# Refining an antibody against a UrcA family protein

A lysine in a loop between helices lay at the heart of the modelled binding site, within reach of both antibody chains. It belonged to the target, a UrcA family protein from Rhizobiales bacterium UBA3134, and the binder was an antibody Fv.

Target sequence: MLVMCLPSVALADREKADMCAVSLQADAKRIYEEVVPSVAASTNIKRIARRQAKLLARAGKIDSANAVASTLQARTCLRLARPGR

Starting heavy and light chains: VH: DVQLQESGPSLVKPSQTLSLTCSVTGDSISRYAWSWIRKFPGNRLEYMGYVNYEGETYYNPSLKSRISITRDTSKNQYYLDLNSVTTEDTATYYCANGRLDYWGQGTLVTVSA VL: DIVLTQSPATLSVTPGNSVSLSCRASQSVRKYLHWYQQKSHESPRLLIKYANELESGIPSRFSGSGSGTDFTLSINSVETEDFGMYFCQQDKDDPYTFGGGTKLEIK

This is the structural model for those sequences.
């Protein structure tokens, strides 16, 4: 049985990030949803977001033509999900 | 606006290859992924596969090695070939983009002796 | 494959009333659940993406909710143009799959 434990601070940051993401356009929102579970454990959100956006574009789940812009938009919200440093 | 239109035969005999063309207007197909979907009698929809902007393909395992999706970027068209058809392949065939937000009108293909 | 089960199979409604359509996934699709409308002799039309995001040009009487395995499409004050088939679709895992559909018909 796999159990995910999230710190209380990470949950509050996640709520703020999720509120930010409500306004994202579809492709940016898809990137956000793909990446946000990994943000608390990651030292490099920029690299993960770019990698996931590339994988999504290759699978046709986002438009490759807008992937750079969508990644940047998603990152503005993903940064809010980081634990308090 | 992107528009998609399917074309091809409406009747195919068993054991033959079903070949369809999707003509795309409004943008270059080289920049995106493109899909084929079919709807059987009785309203069951099946995702068949895609070809992406690098020319890589994905095929639903349910179609095994019978399916081939190819493209011709100079004609702005992509294609479905389905080999060794049976009456179970009778369906309306749709082309669509990778996100499935632009669809063609659909073309009914009947497989009958 | 992820199986999407839609219920009810047929829903009869008088125009002006509100309805809810259910889609259940055999395993979590998170928010990667989309809703389509298909009228006779037409192609599917995207209504809702990512469970609850209304597609541009779709009337606000349509809304979606849910995440994980249980999803709902709601239509406030059904209009005569809304009758037809409704499908849910997931693109969390390959192959993408569709629900069996709900037919919305006039009572």
């Amino acid at each position: 049985m796999l159990v995910m434990c999230l710190p209380s601070v990470a949950l509050a940051d996640r709520e703020k990030a999720d509120m930010c993401a409500v306004s994202l356009q579809a492709d940016a929102k898809r990137i956000y949803e793909e990446v946000v579970p990994s943000v608390a454990a990651s030292t490099n959100i920029k690299r993960i977001a770019r990698r996931q956006a590339k994988l999504l574009a290759r699978a046709g789940k986002i438009d490759s033509a807008n992937a750079v812009a969508s990644t940047l938009q998603a990152r503005t919200c993903l940064r809010l999900a980081r634990p308090g440093r | 606006d992107v528009q998609l239109q399917e074309s091809g035969p409406s009747l195919v005999k068993p054991s033959q290859t079903l070949s369809l063309t999707c003509s795309v207007t409004g943008d270059s197909i080289s920049r995106y992924a493109w899909s084929w979907i079919r709807k059987f009698p009785g309203n069951r929809l099946e995702y068949m596969g895609y070809v992406n902007y690098e020319g890589e393909t994905y095929y639903n395992p349910s179609l095994k090695s019978r399916i081939s999706i190819t493209r011709d970027t100079s004609k702005n068209q992509y294609y479905l070939d389905l080999n060794s058809v049976t009456t179970e392949d009778t369906a309306t065939y749709y082309c669509a983009n990778g996100r499935l937000d632009y669809w063609g009108q659909g073309t009914l293909v009947t497989v009958s002796a | 494959d992820i199986v999407l089960t839609q219920s009810p199979a047929t829903l009869s409604v008088t125009p002006g009333n509100s309805v809810s359509l259910s889609c259940r996934a055999s395993q979590s699709v998170r928010k990667y659940l989309h809703w389509y409308q298909q009228k006779s002799h037409e192609s599917p039309r995207l209504l809702i993406k990512y469970a609850n995001e209304l597609e541009s040009g779709i009337p606000s009487r349509f809304s979606g909710s849910g995440s994980g395995t249980d999803f709902t499409l709601s239509i406030n004050s059904v209009e005569t143009e809304d009758f037809g088939m409704y499908f849910c679709q997931q693109d969390k895992d390959d192959p993408y799959t569709f629900g069996g559909g709900t037919k919305l018909e006039i009572k």

Nothing was measured in a laboratory: the structures were predicted, and each mutation's effect was judged by computation. Every mutant was compared with the parent sequence, meaning the best design up to that point. Residues are numbered sequentially along each chain, without an antibody numbering scheme.

## The flanks of the site and light CDR3

The first mutant carried tryptophan in place of heavy Tyr53 and glutamate in place of light Arg30. The tyrosine had rested against target Ala57, Arg58 and Ser64, while the arginine had formed a salt bridge with target Glu33 and hydrogen-bonded to its backbone. The pair was computed to be strongly unfavorable, and no binding arrangement could be predicted with confidence. Glutamate may have repelled Glu33, or the larger ring may have fitted poorly, but the effects could not be separated.

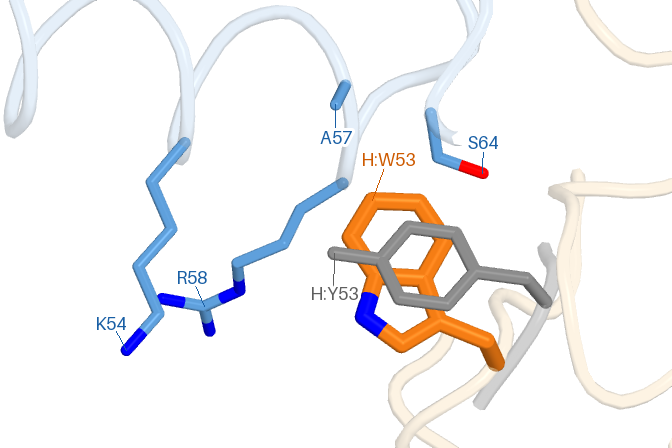
Tryptophan in place of heavy Tyr53, with the old side chain gray, the new one orange, and target Lys54, Ala57, Arg58 and Ser64 blue. Each close-up shows one of several predicted models, with close polar atoms joined by dashes; the description keeps to bonds found in a majority of the models.

Next came valine in place of light Asp91. This CDR3 aspartate had made a salt bridge with target Arg30, and its backbone had hydrogen-bonded to that arginine and to the central lysine, target Lys61. The mutation was computed to be highly unfavorable and left no reliable model of the complex. Valine has no charge, so it probably deprived a basic patch of its acidic partner.

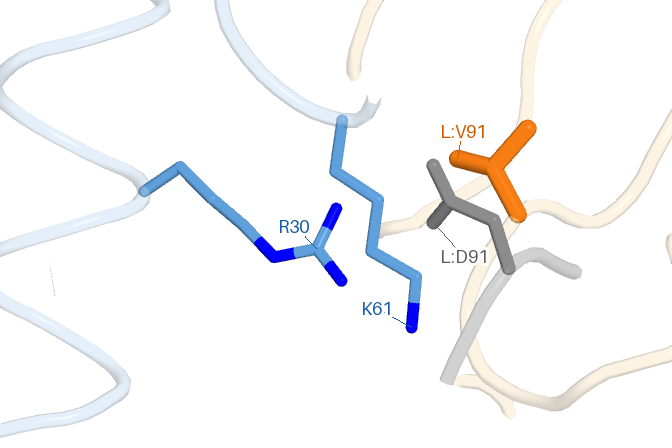
Valine in place of light Asp91, beside target Arg30 and Lys61.

The third mutant had threonine in place of heavy Arg31, a CDR1 residue whose backbone had hydrogen-bonded to target Ser64. The effect was computed to be very unfavorable, with the antibody's placement uncertain. The contacts did not explain this, since threonine offers the same backbone groups.

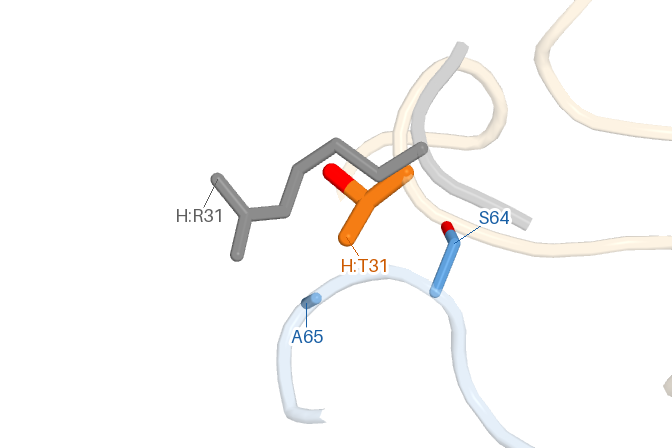
Threonine in place of heavy Arg31, laid onto the parent's pose near target Ser64 and Ala65.

Isoleucine in place of light Asp91 changed the residue that had engaged target Arg30 and Lys61. Like valine, it was computed to be strongly unfavorable and gave no trustworthy complex. A longer hydrophobic side chain apparently could not stand in for the carboxylate, and branching close to the backbone may also have disturbed the loop.

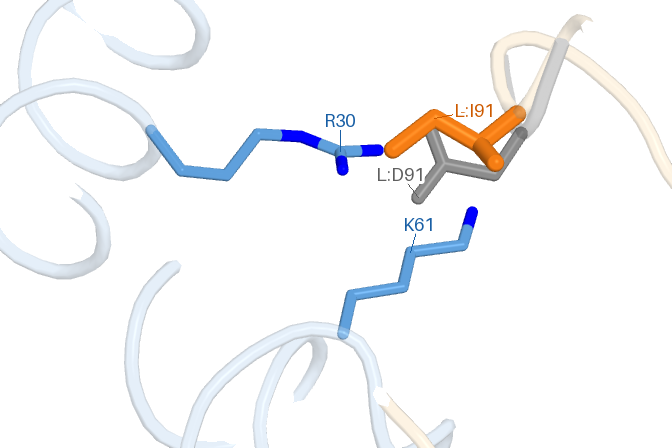
Isoleucine in place of light Asp91, overlaid on the parent's pose with target Arg30 and Lys61.

## Heavy CDR3 and the target's aspartates

The fifth mutant put leucine in place of heavy Arg99. The arginine had formed salt bridges with target Asp27 and Asp63, lain against Asp27, Lys61 and Ile62, and shared a backbone-to-backbone hydrogen bond with Gly60. Leucine was computed to be unfavorable by a wide margin, and the prediction did not settle on a dependable pose. The likely cause was the loss of positive charge between the aspartates.

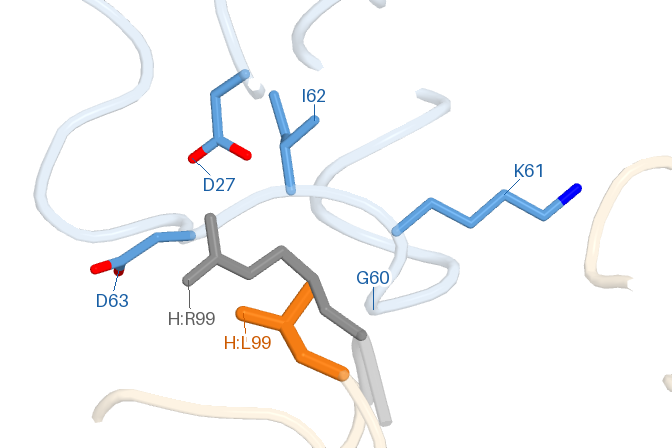
Leucine in place of heavy Arg99, among target Asp27, Gly60, Lys61, Ile62 and Asp63.

The sixth put lysine in place of heavy Arg99, at the same junction between target Asp27 and the loop from Gly60 to Asp63. This mutation was computed to be favorable and entered the parent sequence. Lysine kept the salt bridges, the backbone bond to Gly60 and the contact with Lys61 and Ile62, although heavy Tyr32 no longer touched target Ala65. Its slimmer tip may have delivered the same charge with an easier fit.

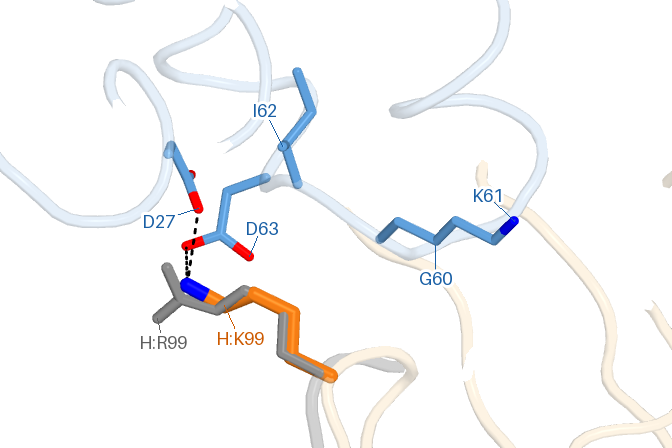
Lysine in place of heavy Arg99, among target Asp27, Gly60, Lys61, Ile62 and Asp63.

## Rings and charges across both chains

Lysine in place of light Tyr50 replaced a CDR2 ring that had lain against target Ala26 and Arg30. The change was computed to be strongly unfavorable, and no convincing complex emerged. It plausibly removed a useful flat surface while bringing positive charge close to the target's arginine.

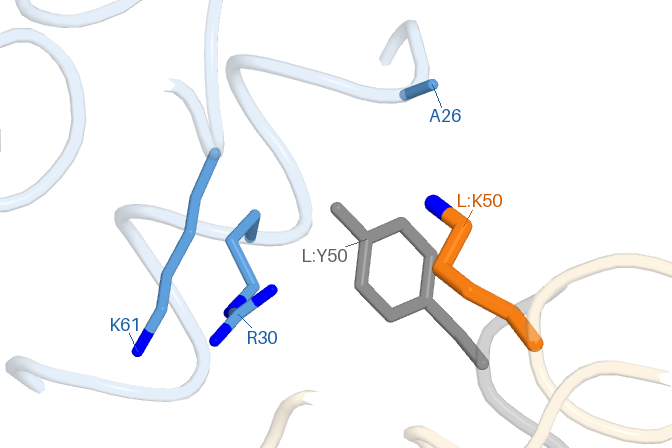
Lysine in place of light Tyr50, near target Ala26, Arg30 and Lys61.

The eighth mutant combined glycine in place of heavy Tyr32 with glutamine in place of light Lys31. The tyrosine had leaned on target Asp63, and the lysine had only grazed target Glu33. Together they were computed to be roughly neutral and were not kept. The glycine backbone hydrogen-bonded to target Ser64 and the glutamine to Glu33, but heavy Arg31 lost its bond to Ser64 and light Lys49 lost contact with target Ala26. Gains and losses may have cancelled.

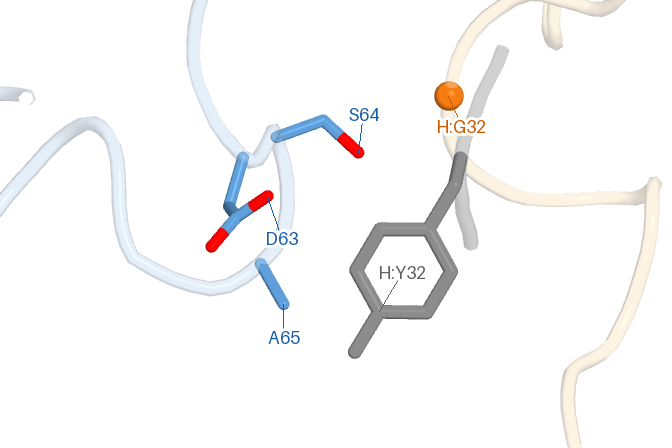
Glycine in place of heavy Tyr32, beside target Asp63, Ser64 and Ala65.

Tyrosine in place of heavy Glu56 was then paired with tryptophan in place of light Asp91. The glutamate had formed a salt bridge with target Arg58, and the aspartate had held target Arg30 and Lys61. This mutant was computed to be highly unfavorable, with no pose reliable enough to interpret. Losing acidic partners for the target's arginines was a likely cause, consistent with the other light Asp91 mutants, though neither mutation could be blamed alone.

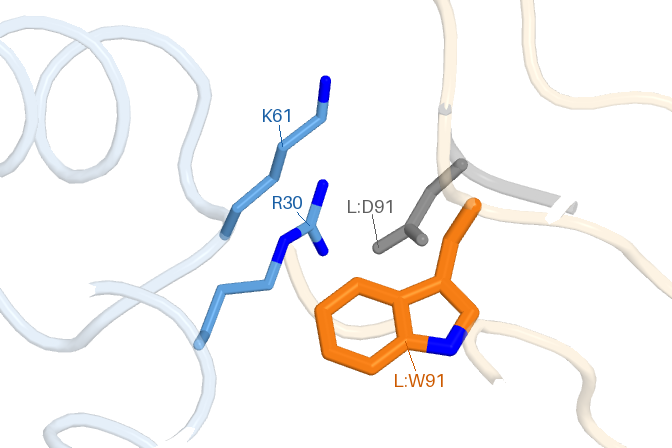
Tryptophan in place of light Asp91, beside target Arg30 and Lys61.

The tenth mutant carried tryptophan in place of light Tyr50 and glycine in place of light Lys92. The tyrosine had covered target Ala26 and Arg30, whereas the lysine had scarcely reached target Lys61. The computed effect was about neutral, so the parent sequence stood. Tryptophan kept the ring's contacts and extended to target Lys29, while glycine made no consistent contact. Elsewhere, light Lys31 gained a salt bridge with target Glu33, and light Lys49 parted from target Ala26. Set beside the earlier lysine mutant, this suggested that light position 50 suited an aromatic ring.

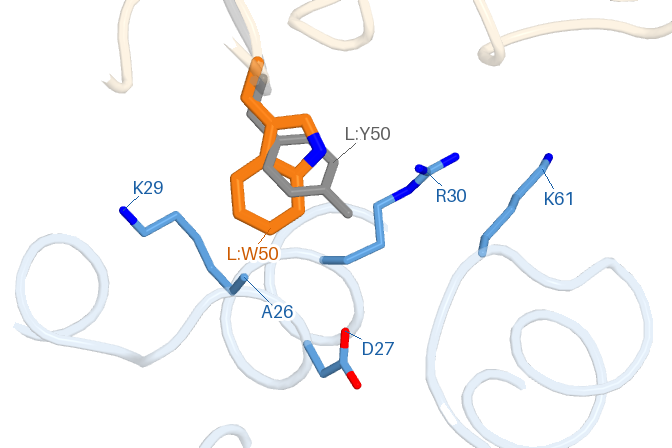
Tryptophan in place of light Tyr50, with target Ala26, Asp27, Lys29, Arg30 and Lys61.

Alanine in place of heavy Lys99 shortened the residue that had bridged target Asp27 and Asp63 and met Gly60, Lys61 and Ile62. It was computed to be very unfavorable, and the antibody could not be placed with confidence. Alanine and leucine had now both fared far worse than a basic residue, pointing to charge as the probable requirement.

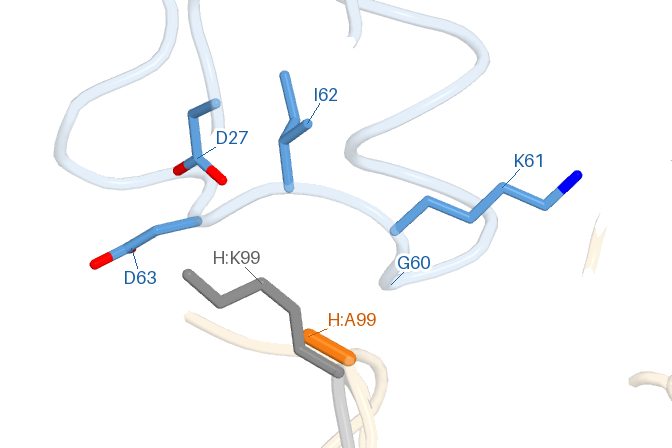
Alanine in place of heavy Lys99, among target Asp27, Gly60, Lys61, Ile62 and Asp63.

## The tyrosines along the target's helices and loop

The twelfth mutant had phenylalanine in place of light Tyr32. This CDR1 tyrosine had sat against target Arg30 and Glu33 and hydrogen-bonded to the side chain and backbone of Glu34. Removing its hydroxyl was computed to be favorable, and the mutation was carried forward. Phenylalanine lay against Arg30, Glu33 and Glu34 without those hydrogen bonds, while heavy Lys99 lost contact with target Ile62. A polar group must shed water to enter an interface, and perhaps the hydroxyl's bonds had not repaid that cost.

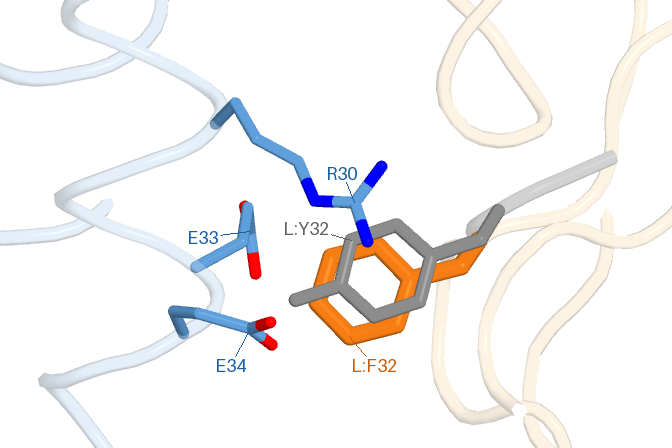
Phenylalanine in place of light Tyr32, beside target Arg30, Glu33 and Glu34.

Histidine in place of heavy Tyr53 came together with phenylalanine in place of light Tyr50. In the parent, the heavy tyrosine had touched target Ala57, Arg58 and Ser64, and the light one target Arg30. The combination was computed to be favorable and became the parent sequence. Histidine kept the same neighbors, and phenylalanine reached target Lys29 as well as Arg30. Slightly smaller rings may have settled more comfortably, but either mutation could have supplied the gain.

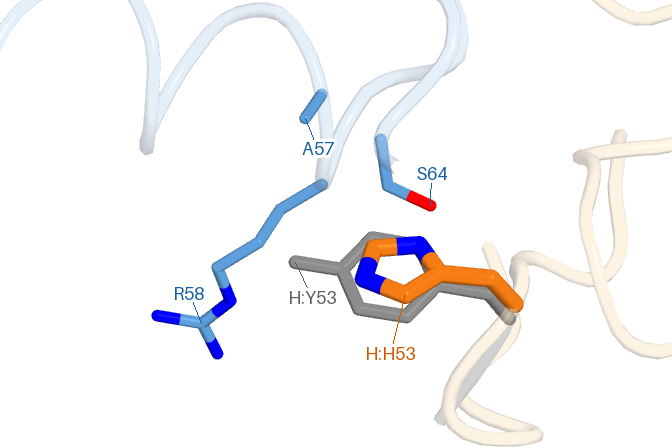
Histidine in place of heavy Tyr53, beside target Ala57, Arg58 and Ser64.

The next mutant put glutamine in place of heavy Tyr50 and aspartate in place of light Glu53. The tyrosine had rested on target Ala59, and the glutamate had formed a salt bridge with target Lys29. These mutations were computed to be favorable as a pair, and both were retained. Glutamine hydrogen-bonded to the backbone of Ala59, while the shorter aspartate hardly reached Lys29. Target Arg58 lost its packing against heavy Asn52 and His53 and its salt bridge with heavy Glu54. The new backbone bond may have outweighed these losses, although the contacts did not fully explain the gain and neither mutation was tested alone.

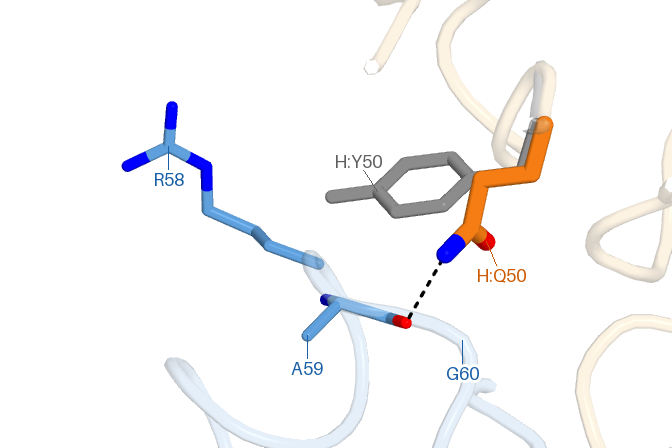
Glutamine in place of heavy Tyr50, near target Arg58, Ala59 and Gly60.

Another mutant introduced arginine in place of heavy Tyr32 and arginine in place of light Tyr96. The heavy tyrosine had touched target Asp63, while the light one had lain against target Lys61 and hydrogen-bonded to the backbone of Ala59. The result was computed to be essentially neutral, leaving the parent sequence unchanged. Heavy Arg32 added a salt bridge with Asp63, and light Arg96 kept the bond to Ala59 but lost contact with Lys61. Heavy Gln50 gained a bond to the backbone of target Arg58, and heavy Asn52 and His53 packed against that arginine again. Extra contacts thus did not guarantee stronger predicted binding.

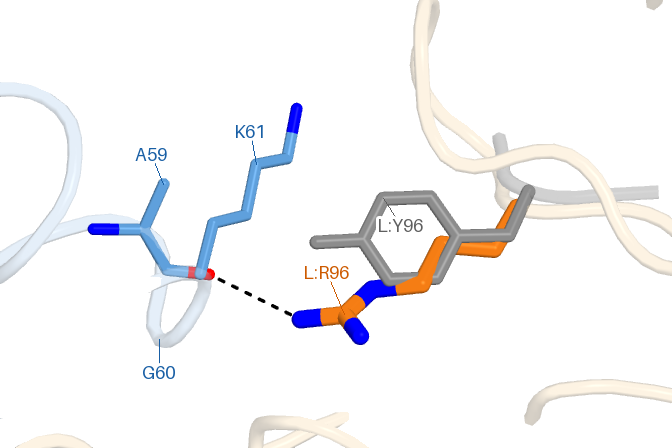
Arginine in place of light Tyr96, near target Ala59, Gly60 and Lys61.

## The whole interface

The best design was the fourteenth mutant, computed to be far more favorable than the start, with a confidently predicted interface. It had acquired Gln50, His53 and Lys99 in the heavy chain and Phe32, Phe50 and Asp53 in the light chain.

Final heavy and light chains: VH: DVQLQESGPSLVKPSQTLSLTCSVTGDSISRYAWSWIRKFPGNRLEYMGQVNHEGETYYNPSLKSRISITRDTSKNQYYLDLNSVTTEDTATYYCANGKLDYWGQGTLVTVSA VL: DIVLTQSPATLSVTPGNSVSLSCRASQSVRKFLHWYQQKSHESPRLLIKFANDLESGIPSRFSGSGSGTDFTLSINSVETEDFGMYFCQQDKDDPYTFGGGTKLEIK

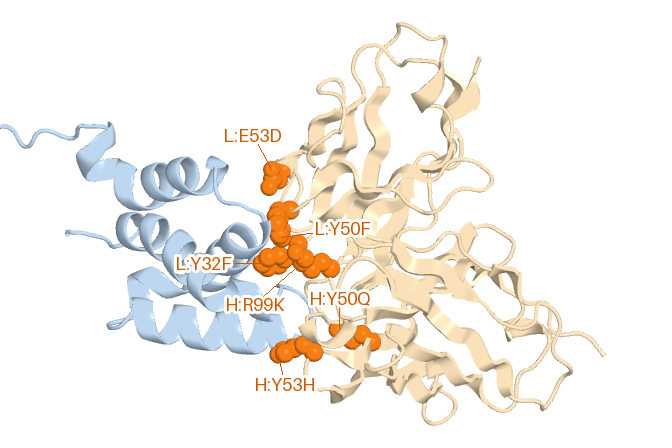
The final complex, with the target pale blue, the antibody pale orange, and side chains that differ from the start as orange spheres.

Against this target, the predictions favored complementary charges at the center of the interface. Heavy position 99 called for a positive side chain between target Asp27 and Asp63, with lysine preferred to arginine. Light position 91 did best as aspartate, pairing with target Arg30 while its backbone also held Lys61.

Around that center, they favored aromatic rings along the target helix from Ala26 to Glu34, with phenylalanine at light 32 and a ring at light 50. Near target Ala57 to Ala59, the best design used histidine at heavy 53 and glutamine at heavy 50, each supported only as part of a pair. It also kept hydrogen bonds from heavy Asn52 and light Tyr96 to the target's backbone, and the salt bridge from heavy Glu56 to target Arg58.

The predictions argued against hydrophobic replacements at heavy 99 or light 91, lysine at light 50, threonine at heavy 31, and tryptophan at heavy 53 combined with glutamate at light 30. Overall, they favored preserving the central charges and fitting somewhat smaller side chains around them.